Mutating a nanobody against a DUF2288 protein

The starting design was a 114-residue nanobody modelled against a DUF2288 domain-containing protein from a Porticoccaceae bacterium. All structures and binding changes described here came from computation, not from laboratory measurement.

Target sequence: MDDLRDHLNLETGKISWRELQKHYAAGNVMAVCKGADLIEIAIAFHEDKRSRVESWLSDKTLFEIDDQLALKLHETDAEHWAVVIPPFVLVQET

Starting nanobody: QVQLQESGGGLVQAGGSLRLSCAASGSVSNIKYMGWYRQAPGKQREFVAISRRTMILYAGSVKGRFTISRDNAKNTVYLQMNSLEPEDTAVYYCNVYVANEQYWGQGTQVTVSA

Computed backbone of the complex, before any changes:
Amino acid sequence: MDDLRDHLNLETGKISWRELQKHYAAGNVMAVCKGADLIEIAIAFHEDKRSRVESWLSDKTLFEIDDQLALKLHETDAEHWAVVIPPFVLVQET
Amino acid sequence: QVQLQESGGGLVQAGGSLRLSCAASGSVSNIKYMGWYRQAPGKQREFVAISRRTMILYAGSVKGRFTISRDNAKNTVYLQMNSLEPEDTAVYYCNVYVANEQYWGQGTQVTVSA
């Protein structure tokens, strides 16, 4: 879906951890490891591609940010690429 | 407007089971997703399970033990919680997305004793 990829790419923005904190506190942040294609994963969420999303969770390409990592990201005010697929905010460190 | 009512919480011994329910009422045409979050004392709220139209996701900490399901005729979502552990102790919140708005229940307490 070429138009969806372009659309999500345009909706992807840079956000600091300071701005992400409210979304993390709400339980809505999902992280994508460096080197993975954030937009490909966002497309799979948008299209409800369960098996693809589960595969990325299983191999930790996609992961939940635990309290220990959140503390480190807070201390550095780490910058992320972010795209919203409700209820989730998908993020990847720049 | 949408109103949510959770029920089914309580006290249970470790290894036990509980089933939570959340009924949505009001302007509930075309619910996009229903789900469950929880918040333990001193912790941030965390995602537990979500049921979108064709995708169901679970938090890693509950996968294999918890099952989300829906009764669309009643606009009700359920969370079957098996093999409960003390770490599952939390207030559980129902979450519903309809008409581009999120709605939250008042929460139901689940306490798992050792």

Numbering is sequential along each chain and follows no antibody scheme. Residues belong to the nanobody unless identified as the target's.

The nanobody sat side-on, using its framework as well as its loops. Framework Arg45 hydrogen-bonded to the target backbone from Ala25 to Gly27, and Phe47 lay against target Met30 and Phe88. In CDR2, Arg52 formed a salt bridge with target Asp48, while Met55 and Leu57 covered a hydrophobic patch around target Phe45 and Val53. Tyr33, Ile50 and Tyr97 gathered around target Pro86 and Pro87. This design was the first reference, the best so far against which each variant was judged.

Changing leucine 57 to tyrosine and tyrosine 58 to leucine sharply lowered predicted affinity relative to the reference. Leu57 had nestled among target Phe45, Val53 and Phe88, whereas Tyr58 only grazed target Arg50. The variant could not be placed reliably. Tyrosine may have been too bulky for position 57, but neither mutation was tested alone.

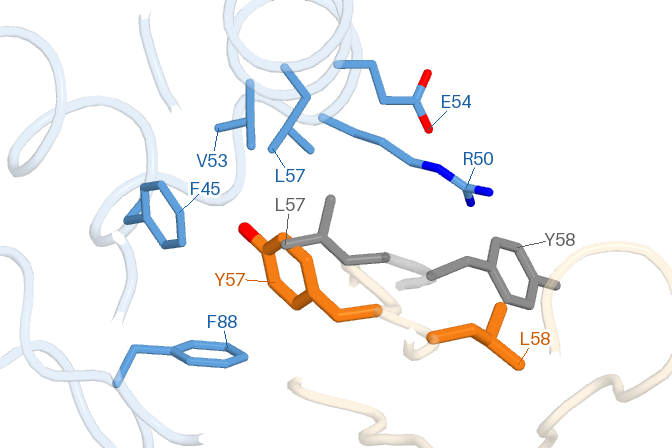
Leucine 57 to tyrosine and tyrosine 58 to leucine, with old side chains in gray, new ones in orange, and target residues including Phe45, Val53 and Phe88 in blue. Only one of the repeated predictions is pictured each time, with dashes for its possible hydrogen bonds; the discussion ignores those that don't recur across predictions.

The prediction for tyrosine 33 to glycine, arginine 52 to lysine, arginine 53 to tyrosine and tyrosine 97 to arginine was, in short, much worse. No dependable pose emerged. Stripping aromatic rings from the target's proline pair was a plausible cause, although the CDR2 mutations could also have contributed.

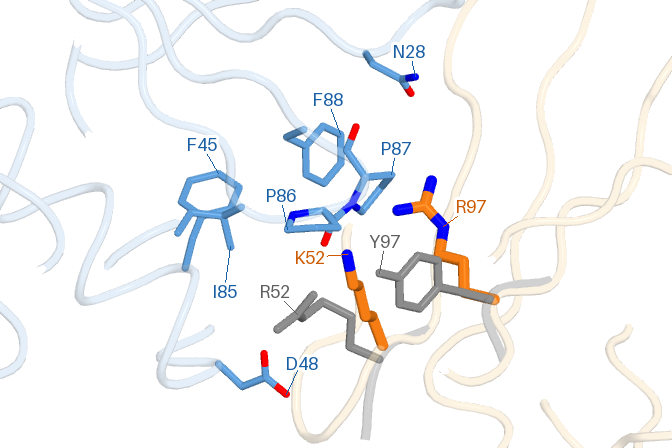
Arginine 52 to lysine and tyrosine 97 to arginine, overlaid on the reference pose near target Asp48 and Pro86.

The outcome of isoleucine 56 to phenylalanine with tyrosine 97 to tryptophan was a loss of predicted binding. Trp97 reached target Pro87 as well as Pro86, but Phe56 stopped packing against target Arg50. Backbone hydrogen bonds from Arg45 and Gly60 to the target also disappeared, suggesting that the larger rings had shifted the nanobody.

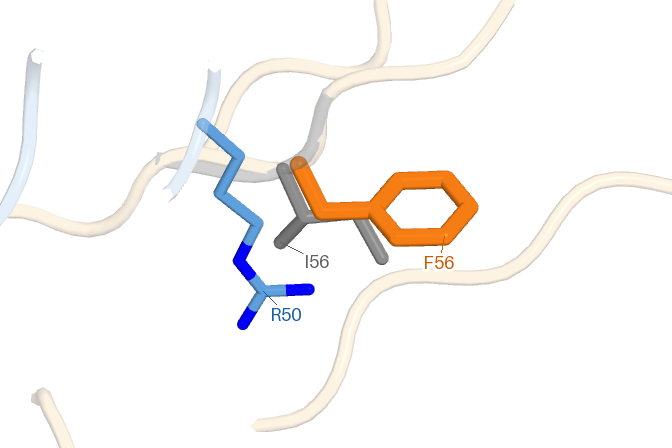
Isoleucine 56 to phenylalanine beside target Arg50.

With arginine 53 to valine, threonine 54 to serine, isoleucine 56 to leucine and alanine 59 to threonine in place, the reference remained the better predicted binder. Val53 and Thr59 gained hydrogen bonds to target Asp48 and Glu64, respectively, while positions 54 and 56 lost backbone bonds to target Asp48 and Arg50. The trade was apparently unfavorable.

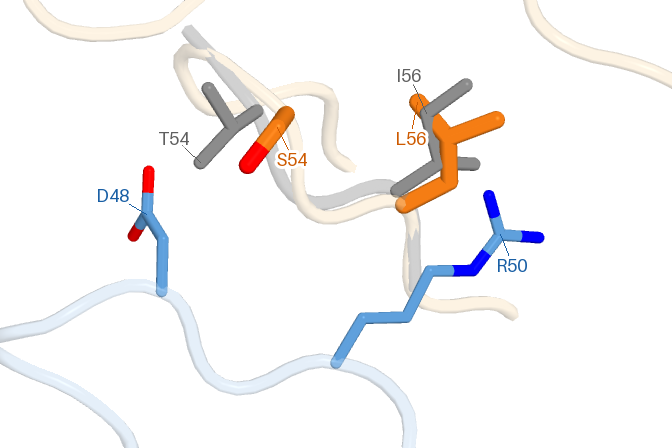
Isoleucine 56 to leucine and threonine 54 to serine beside target Asp48 and Arg50.

Mutating tyrosine 97 to lysine was predicted to leave the nanobody far less able to bind. The ring had rested on target Pro86, and the variant found no convincing pose. Either losing the ring or introducing a long, positive side chain could have been responsible.

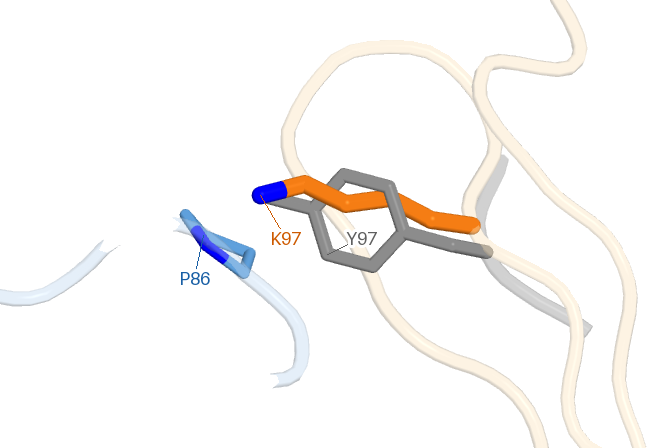
Tyrosine 97 to lysine beside target Pro86.

Together, serine 29 to aspartate, asparagine 30 to aspartate, arginine 52 to tryptophan and threonine 54 to glycine greatly reduced computed affinity. Positions 29 and 30 had made no lasting contact, so suspicion fell on CDR2, where tryptophan could not replace the salt bridge to target Asp48. The pose was too uncertain to check this.

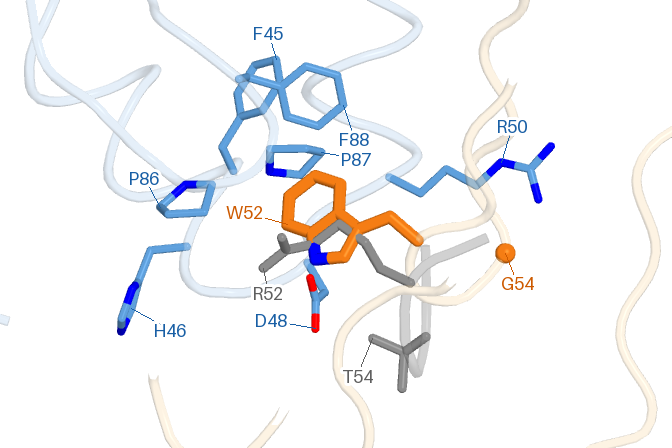
Arginine 52 to tryptophan and threonine 54 to glycine near target Phe45, Asp48 and Pro86.

In a word, the prediction for tyrosine 97 to aspartate was neutral, and the reference stayed unchanged. Asp97 only brushed target Pro86, so the ring's packing appeared dispensable. The earlier lysine result therefore probably reflected that side chain's positive charge or length.

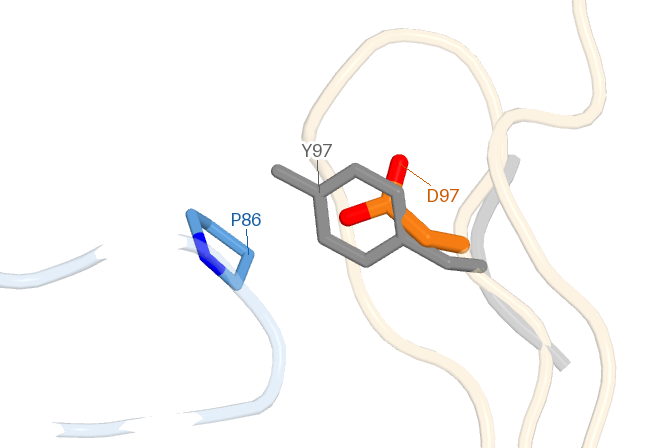
Tyrosine 97 to aspartate beside target Pro86.

Combining tyrosine 33 to leucine, arginine 52 to histidine, isoleucine 56 to leucine and tyrosine 97 to arginine brought a large loss of predicted binding. Without a trustworthy pose, the cause remained open. Histidine, short and mostly uncharged, was probably a poor partner for target Asp48, and position 97 again carried a positive charge.

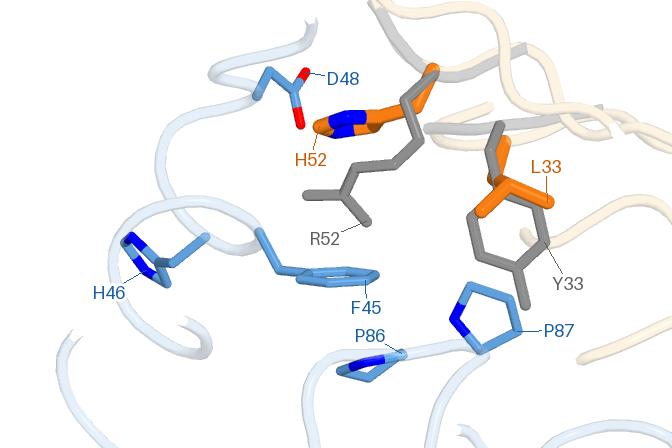
Arginine 52 to histidine and tyrosine 33 to leucine, overlaid on the reference pose near target Asp48, Pro86 and Pro87.

With threonine 54 to arginine and leucine 57 to valine, the variant outperformed the reference in predicted binding. Arg54 kept the backbone hydrogen bond to target Asp48 and bonded to the backbone of target Glu47, while Arg52 gained a bond to that of target His46. The smaller Val57 packed only against target Phe88, Ile56 lost its bond to target Arg50, and Tyr37 came off target Gly27. The new polar contacts may have outweighed these losses. Both mutations were carried forward.

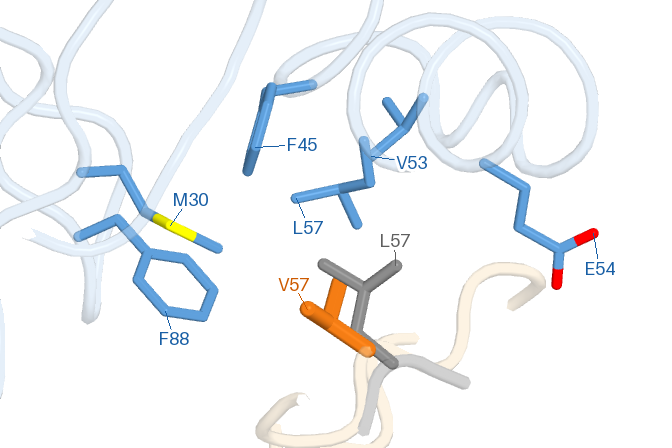
Leucine 57 to valine among target Phe45, Val53 and Phe88.

Changing arginine 53 to glycine and arginine 54 to serine was expected to leave this new reference less able to bind. Ser54 bonded to the backbone of target Asp48, but the link to target Glu47 vanished. Target Asp48 also lost its bond from the position 53 backbone and its packing with Arg52, suggesting a looser loop.

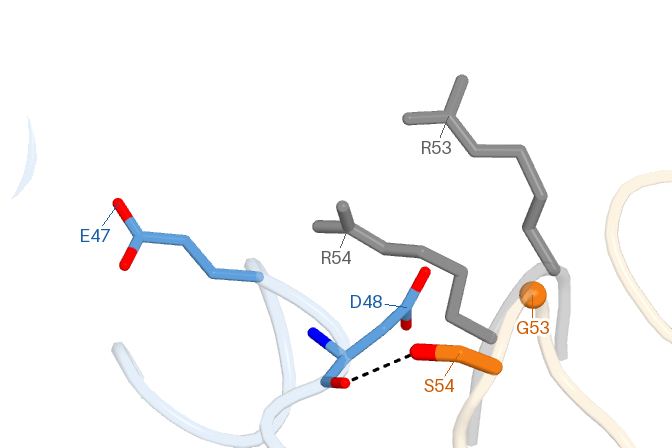
Arginine 54 to serine and arginine 53 to glycine beside target Glu47 and Asp48.

Against the same baseline, glutamine 102 to alanine raised predicted affinity and was carried forward. Neither residue at this CDR3 position touched the target consistently, so the contacts did not explain the gain.

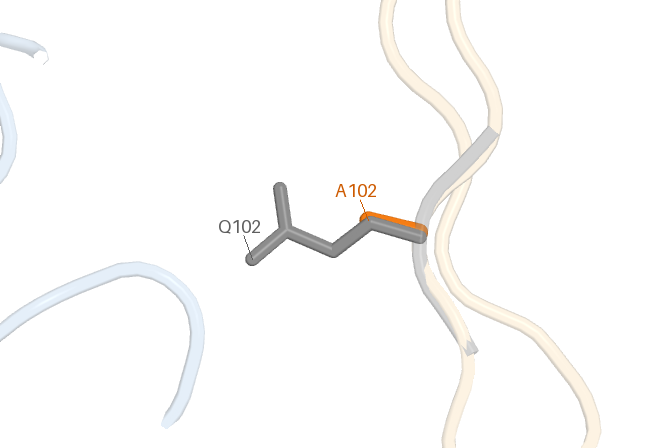
Glutamine 102 to alanine, with no target residue near enough to draw.

The computed verdict on arginine 54 to serine alone was much worse. The bonds from position 54 to target Glu47 and Asp48 were lost, as were Arg52's packing and Arg53's backbone bond with that aspartate. In this setting, Arg54 seemed to help seat its neighbors.

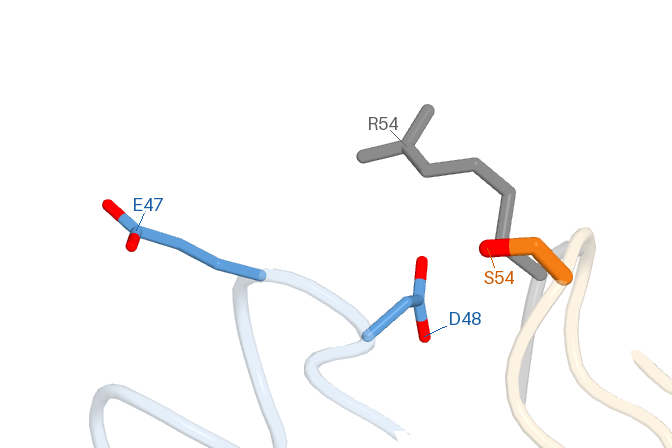
Arginine 54 to serine beside target Glu47 and Asp48.

The result of tyrosine 33 to tryptophan, arginine 52 to serine, arginine 54 to methionine and tyrosine 97 to asparagine was a steep fall in predicted binding. The variant had no reliable placement. In the reference, Arg52 had bonded to the target backbone at Phe45, His46 and Pro86 besides making its salt bridge, so removing it along with Arg54 probably cost much of the polar grip.

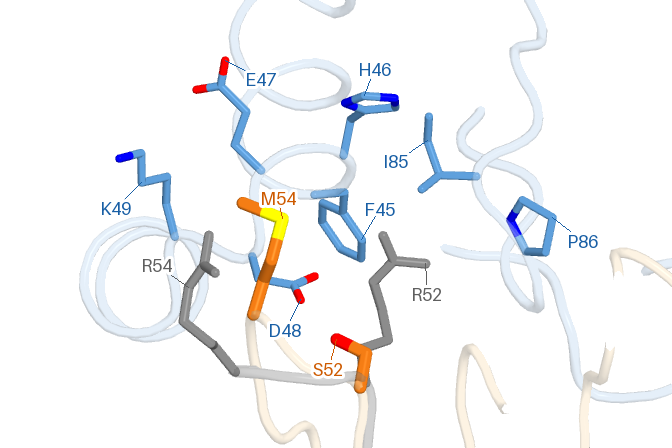
Arginine 52 to serine and arginine 54 to methionine, overlaid on the reference pose near target His46, Glu47 and Asp48.

When tyrosine 33 to alanine, arginine 52 to glutamate, arginine 54 to methionine and isoleucine 56 to leucine were combined, the reference was by far the better predicted binder. Again no pose was credible. Glutamate may have been repelled by target Asp48, and alanine offered little surface to the target prolines.

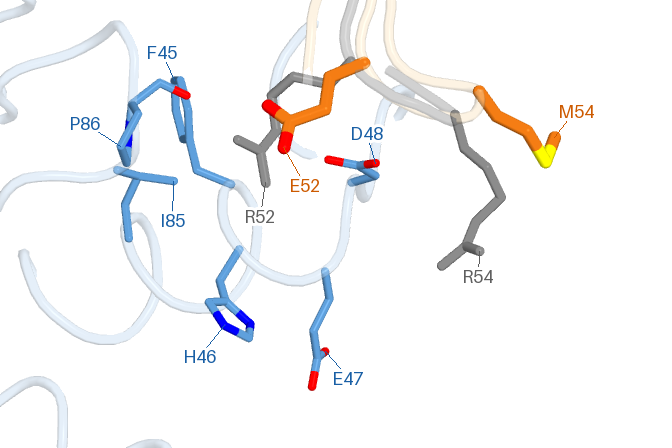
Arginine 52 to glutamate and arginine 54 to methionine, overlaid on the reference pose near target Glu47, Asp48 and Pro86.

Arginine 52 to methionine with methionine 55 to isoleucine was predicted to leave the nanobody less able to bind. Met52 lay against target Phe45 and Phe88, Ile55 extended its contacts to target Lys49, and Arg54 took over the salt bridge to target Asp48. However, the bonds from Arg52 and Arg54 to the target backbone were gone, as was Arg53's bond to target Asp48. Extra packing apparently did not compensate.

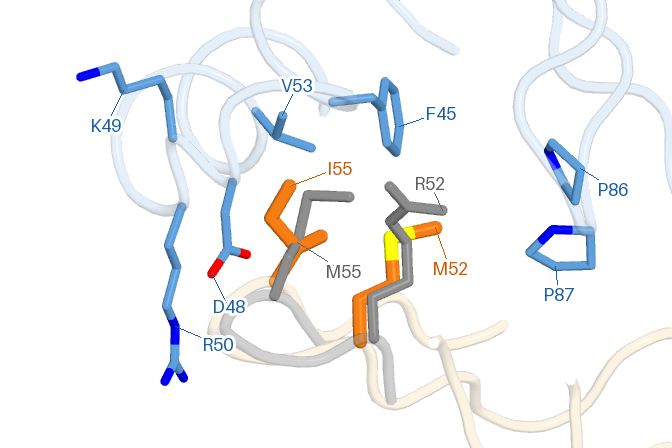
Methionine 55 to isoleucine and arginine 52 to methionine near target Phe45, Asp48, Val53 and Phe88.

Relative to the reference, lysine 32 to tyrosine, arginine 52 to lysine, arginine 53 to glycine and methionine 55 to leucine raised predicted affinity, and all were kept. Tyr32 settled on target Pro86, where lysine had made no regular contact. Lys52 preserved the salt bridge and the bonds to the backbone of target Phe45 and His46, and Leu55 still covered the hydrophobic patch. Positions 53 and 54 lost their hydrogen bonds to the target, so these were evidently not essential here. The new ring may have made up the difference, but no variant isolated it.

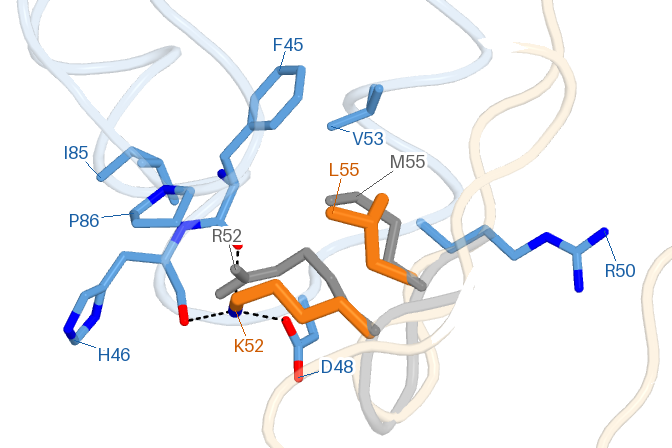
Arginine 52 to lysine and methionine 55 to leucine near target Phe45, His46, Asp48 and Val53.

This last variant was the best overall, with a confidently modelled interface and far better predicted binding than the start. It carried Tyr32, Lys52, Gly53, Arg54, Leu55, Val57 and Ala102.

Final nanobody: QVQLQESGGGLVQAGGSLRLSCAASGSVSNIYYMGWYRQAPGKQREFVAISKGRLIVYAGSVKGRFTISRDNAKNTVYLQMNSLEPEDTAVYYCNVYVANEAYWGQGTQVTVSA

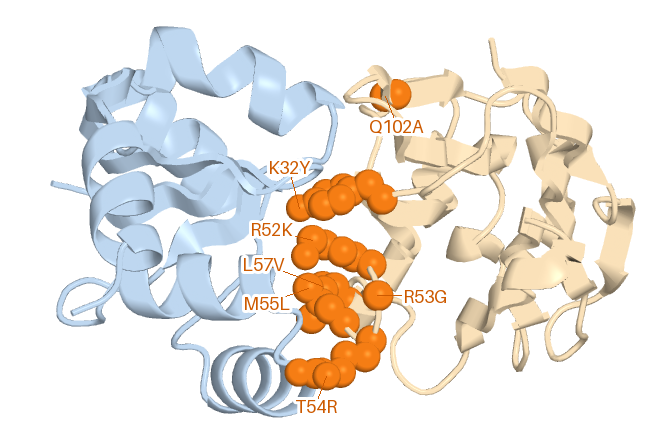
The final complex, with the target in pale blue, the nanobody in pale orange, and side chains that differ from the start as orange spheres.

The predictions favored a long, positive side chain at position 52, arginine or lysine, to pair with target Asp48 and the nearby backbone. Every variant lacking one fared worse, though each had other mutations too. They also favored aliphatic residues at 55 to 57, against target Phe45, Arg50, Val53 and Phe88, and tyrosines at 32 and 33 over the target prolines. Arginine was preferred to serine at 54, although it ended up near the like charge of target Lys49, and alanine helped at 102 for no visible reason. Framework Tyr37, Gln44, Arg45, Phe47 and Gly60, along with Ile50, supplied much of the remaining interface but were never varied. Position 97 accepted tyrosine or aspartate. The clearest things to avoid were lysine at 97 and serine at 54, while combined mutations argued more tentatively against aromatic bulk at 56 or 57 and against replacing Tyr33.